Fitting a nanobody to an acidic, aromatic face of CutA

The site on CutA, a cation tolerance protein from Acidobacteriota, mixes acidic side chains with aromatic rings and exposed backbone. A binder has to cover the greasy parts while giving the polar groups partners as good as the water they lose.

The target sequence: MGADTDFIIVLTTFPIDGDADRLATALVDERLAACVNVLPPMRSIYAWKGATEQADERQLVIKTSRHRMRALETRLRELHPYDVPEFLVLSVLEGSRDYLFWVAESTK

The starting binder, a 125-residue nanobody: QVQLQESGGGTVQPGGSLKLSCSAAPEIIRIVSTMGWFRQAPGQEREFVAGIYLKNGATYYADSVKGRFTISRDNAMNAVYLQMNSVKAEDTAVYYCAASSNPRAQYRASTYDYWGQGTQVTVSS

All structures and binding changes here come from a computational model, and none is measured. Numbering runs sequentially along each chain, without an antibody scheme. Mutations are always in the binder, and each design builds on the incumbent, the best so far.

Q: Is A58S+P103Y worth making?

A: Probably, yes. A gain in binding is predicted. In CDR3, P103 touches only the target's W48, whereas tyrosine also covers target Y82, D83 and V84 and hydrogen bonds to the V84 backbone. That probably outweighs a lost salt bridge from binder D113 to target K49. Position 58 in CDR2 only grazes target P81 either way, though neither mutation is tested alone. Both carry forward.

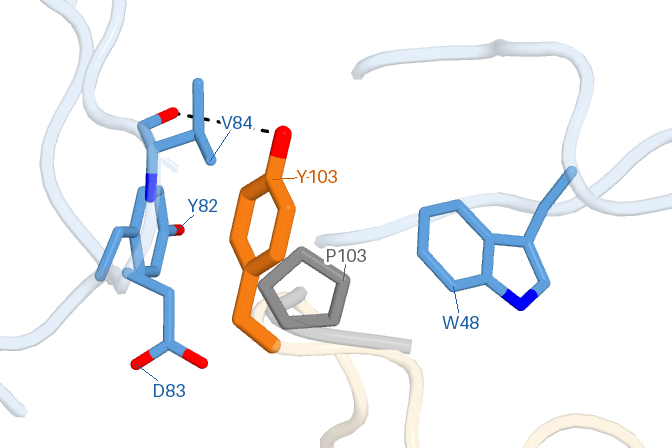
P103Y beside target W48, Y82, D83 and V84, with the old side chain gray, the new one orange and the target blue. These views use one predicted model apiece and draw its polar contacts as dashes; a bond that most other predictions lack is treated as absent in the text.

Q: Does K55M+N56I+S101V improve or worsen binding?

A: It worsens predicted binding sharply. In the incumbent, CDR2's K55 hydrogen bonds to the backbone of target R77, H80 and Y82, binder N56 rests on target P81, and binder S101 bonds to target K49. Hydrophobic side chains cannot make those bonds, a plausible cause, but the model cannot place this variant reliably.

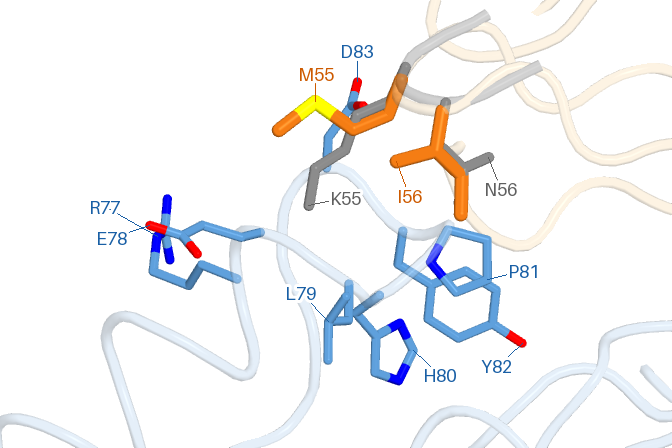
K55M and N56I beside target residues R77 through D83.

Q: Where does N56D+S101T+T111S land relative to the incumbent?

A: Above it in predicted binding, so all three stay. Binder D56 still rests on target P81, and T101 keeps the bond to target K49. In CDR3, S111 hydrogen bonds to target E53, where threonine only packed. Binder Y107 also switches its bond from target D56 to D17. The new serine bond may help, but the credit is shared.

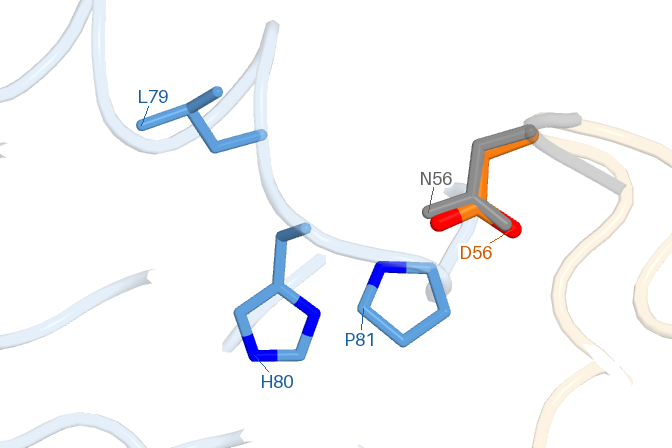
N56D near target L79, H80 and P81.

Q: Would I29T+I31R+D56N pay off?

A: Not for binding; no real change is expected. CDR1 positions 29 and 31 have no lasting target contact before or after, and either residue at 56 lies against target P81. The incumbent stays.

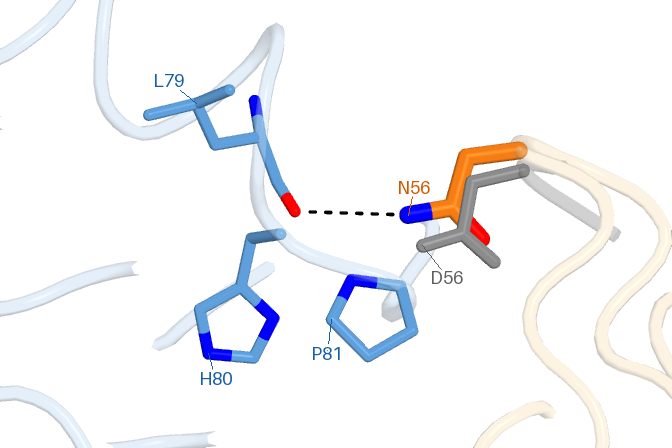
D56N alongside target L79, H80 and P81.

Q: Does T34V+D56N+A109L help or hurt?

A: It is predicted to help, and becomes the incumbent. Binder N56 now hydrogen bonds to the backbone of target L79, and binder Y107 returns from target D17 to D56. The same asparagine made no such bond in the previous design, so it cannot simply take the credit. Positions 34 in CDR1 and 109 in CDR3 stay off the target, but might influence loop shape.

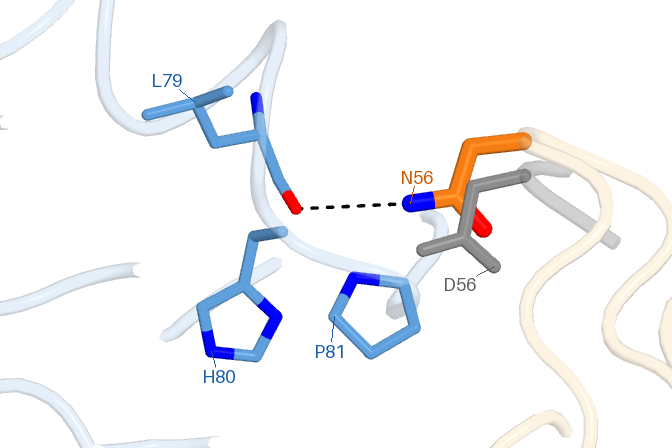
D56N with target L79, H80 and P81.

Q: How does Y53R+Y103H+L109P compare with the incumbent?

A: It falls below it in predicted binding. In CDR2, R53 keeps the tyrosine's packing on target P15, P81 and Y82 and adds a salt bridge to D17. But binder H103 loses target W48 and the V84 backbone bond, and binder N56 lets go of target L79. Position 109 still makes no contact. The new charge pair apparently cannot cover the losses.

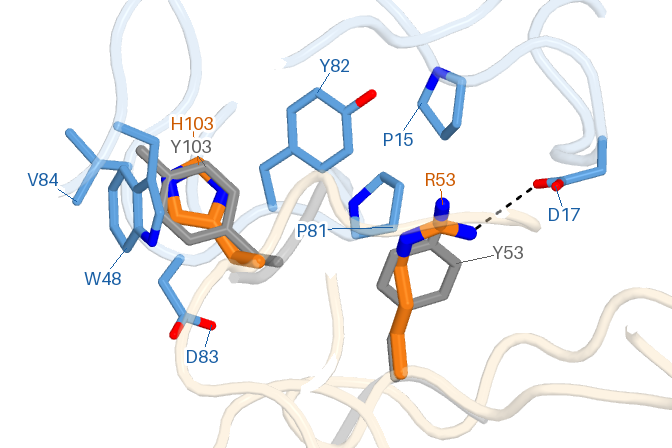
Y103H and Y53R among target P15, D17, W48 and P81 through V84.

Q: Is Y60F+Y103M+Y107V a good trade?

A: Probably not; binding is predicted to fall. CDR2's F60 packs on target D17 as tyrosine did. Binder M103 gives up target W48 and the V84 bond, and the short V107 loses the bond to target D56. Those two missing tyrosines are the likelier causes.

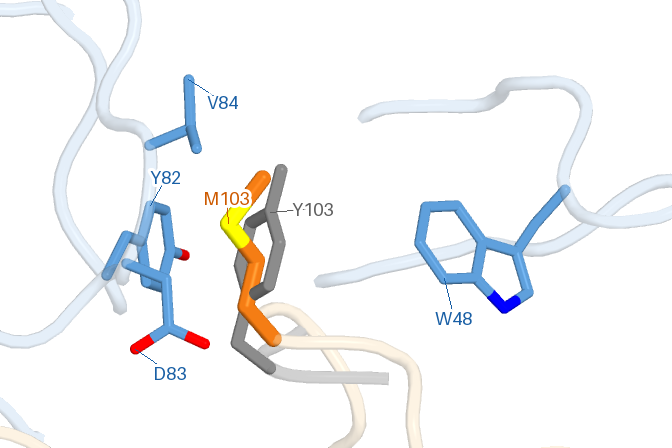
Y103M beside target W48, Y82, D83 and V84.

Q: Does S33G+Y60E+R108N strengthen or weaken binding?

A: The model says it weakens it. In CDR1, glycine removes S33's hydrogen bond to target D83, while binder E60 brings a negative charge up to target D17. In CDR3, N108 keeps a bond to the target's Q54 backbone and escapes repulsion from R43, but loses the salt bridge to D56. A new bond from binder N102 to target E53 seems insufficient compensation.

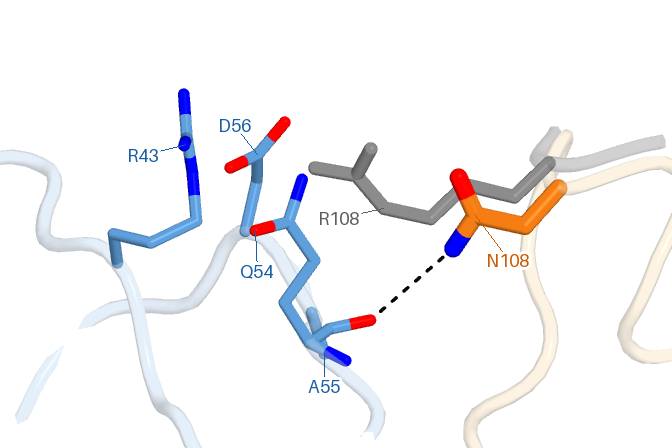
R108N near target R43, Q54, A55 and D56.

Q: Where does K55I+Y60F rank against the incumbent?

A: Lower, by prediction. Binder F60 again preserves its contact with target D17. Binder I55 packs on target P81 and D83 but forfeits the lysine's backbone bonds. Carbonyl oxygens near the end of a helix suit a positive amine, so that loss is the likely cost.

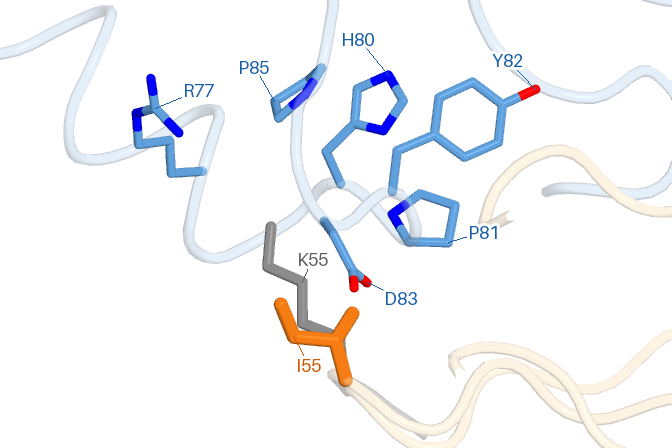
K55I beside target R77, H80, P81, Y82 and D83.

Q: Is there anything to gain from S33D+Y53F+Y103M?

A: Probably not; a large drop in binding is predicted. Binder D33 replaces a hydrogen bond to target D83 with like-charge repulsion. F53 retains the tyrosine's packing, while M103 again loses target W48 and the V84 bond. The facing acids may explain why this fares worse than the earlier methionine design.

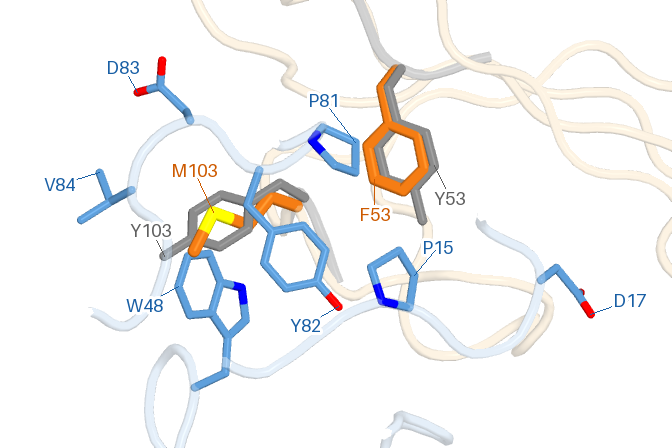
Y103M and Y53F among target P15, D17, W48 and P81 through V84.

Q: Does S58A+Y103W+R104W improve or worsen binding?

A: It worsens it in the model. Binder W103 covers the same residues as tyrosine but lacks the bond to target V84. Next door, W104 adds target W48 and A55 to the arginine's packing on Y46 and Y82, yet trades the E57 salt bridge for a hydrogen bond. Position 58 still only brushes target P81. Extra ring surface seems a poor substitute for well-placed polar groups.

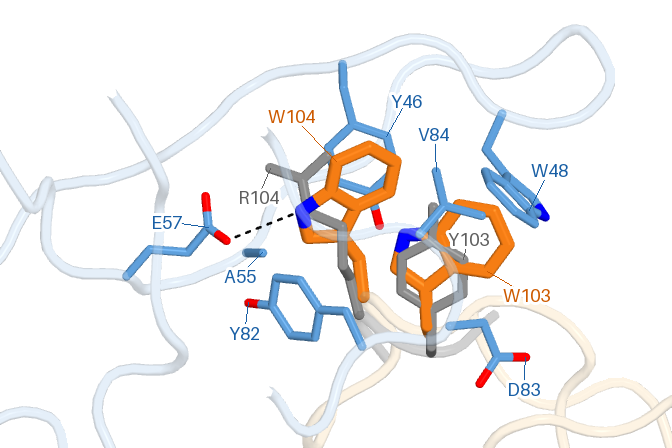
R104W and Y103W with target Y46, W48, A55, E57 and Y82 through V84.

Q: Where does S33K+K55A+Q106K land?

A: Far below the incumbent in predicted binding. Binder K33 forms a salt bridge with target D83. CDR3's K106 forms another with target D17, abandoning the glutamine's hold on target A55 and D56. Binder A55 loses the lysine's backbone bonds, although binder N56 picks one up at target H80. Added charge pairs apparently cannot replace these anchors.

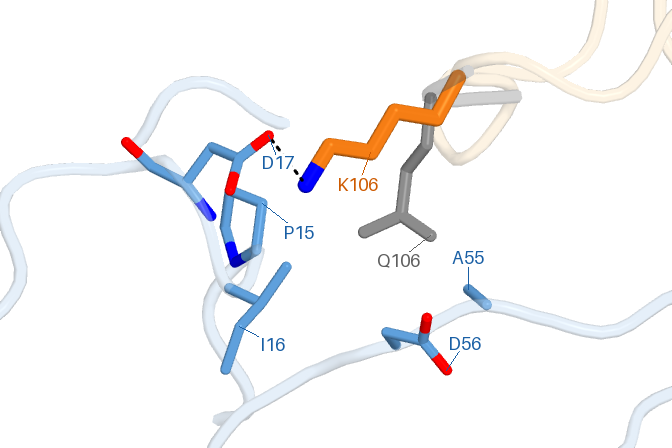
Q106K near target P15, I16, D17, A55 and D56.

Q: Is Y53F+K55D+N102H worth trying?

A: Probably not; predicted binding falls steeply. No trustworthy bound arrangement emerges, so the new contacts are unknown. Aspartate at 55 would plausibly repel the target carbonyls that lysine binds. The other mutations remove Y53's hydroxyl and replace N102, which bonds to target Y46 and packs on W48.

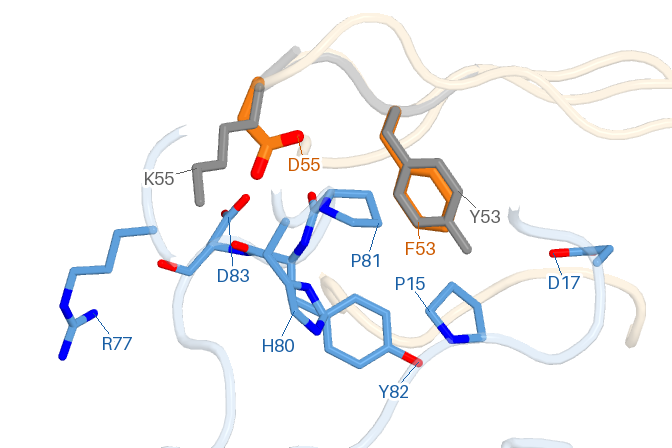
K55D and Y53F laid onto the earlier design's pose, near target P15, D17, R77 and H80 through D83.

Q: Does V34A+G57D+L109E help or hurt?

A: It is expected to hurt binding. None of these positions, in CDR1, CDR2 and CDR3 respectively, holds a target contact before or after. Binder K55 and Y107 even gain some packing, so the contacts do not explain the result.

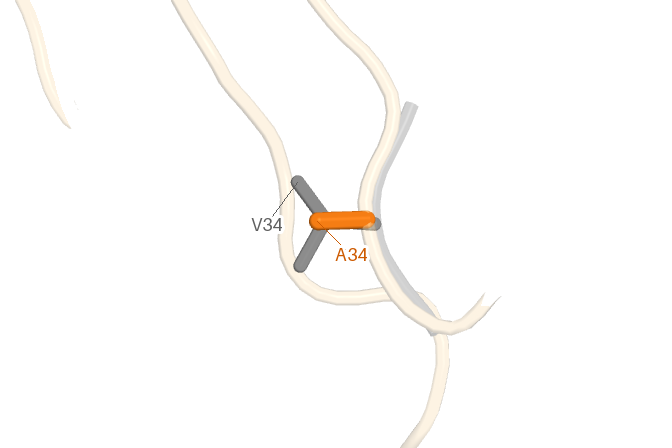
V34A, with no target residue close enough to draw.

Q: How does Y53R+Y103I stand against the incumbent?

A: Far below it, the model predicts. Binder R53 again pairs with target D17, but now loses P81 and Y82. Binder I103 touches only target Y82, and binder N56 loses its bond to target L79. CDR3 gains polar contacts with target E53 and K49, which seemingly cannot offset so much lost packing.

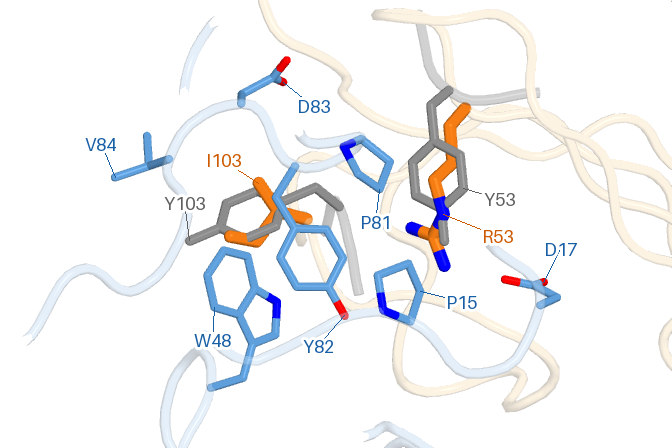
Y53R and Y103I among target P15, D17, W48 and P81 through V84.

Q: Would Y60I+R104N be worthwhile?

A: Probably not; a large loss of binding is predicted. Binder I60 still packs on target D17, and N104 on target Y46 and Y82, but the E57 salt bridge is gone. Both replacements for R104 lose that bridge and fare worse, suggesting it matters, though neither comes alone.

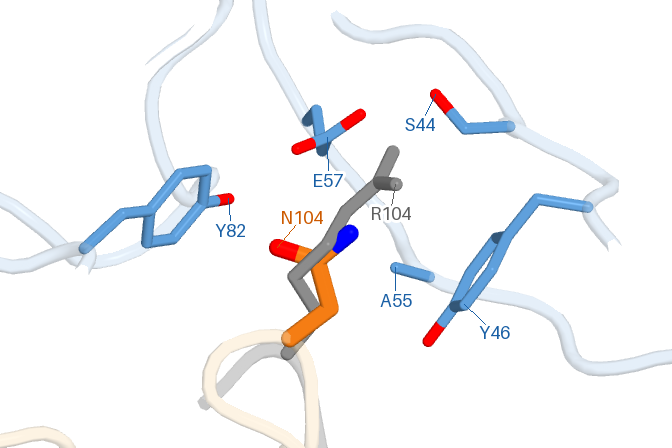
R104N beside target S44, Y46, A55, E57 and Y82.

The best design overall carries T34V+A58S+S101T+P103Y+A109L+T111S, with position 56 back at asparagine. It is predicted to bind far better than the start, through a confidently modelled interface.

Its sequence: QVQLQESGGGTVQPGGSLKLSCSAAPEIIRIVSVMGWFRQAPGQEREFVAGIYLKNGSTYYADSVKGRFTISRDNAMNAVYLQMNSVKAEDTAVYYCAASTNYRAQYRLSSYDYWGQGTQVTVSS

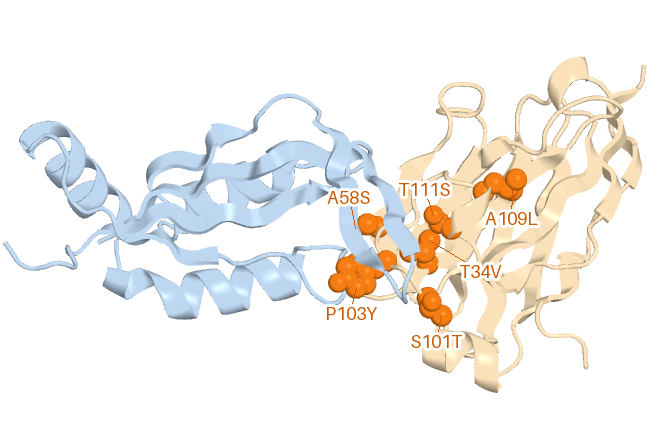
The final complex, with the target pale blue, the binder pale orange and the side chains that differ from the start as orange spheres.

What does this target want? Since the mutations come in groups, each preference is an inference. The predictions favor three binder anchors: tyrosine at 103 to span target W48 and Y82 through V84 while bonding to the backbone, lysine at 55 for the carbonyls of target R77, H80 and Y82, and arginine at 104 to lie on target Y46 and Y82 and pair with E57.

Around them, the predictions favor keeping binder Y53 over target P15, P81 and Y82, and small hydroxyl side chains at 33, 101 and 111 for target D83, K49 and E53. Binder N102 supports target Y46 and W48, while Q106, Y107 and R108 hold the target strand from Q54 to D56. They argue against acids facing target D17 or D83, against side chains at 55 that lack the lysine's amine, and against giving up an anchor for extra bulk or a new salt bridge.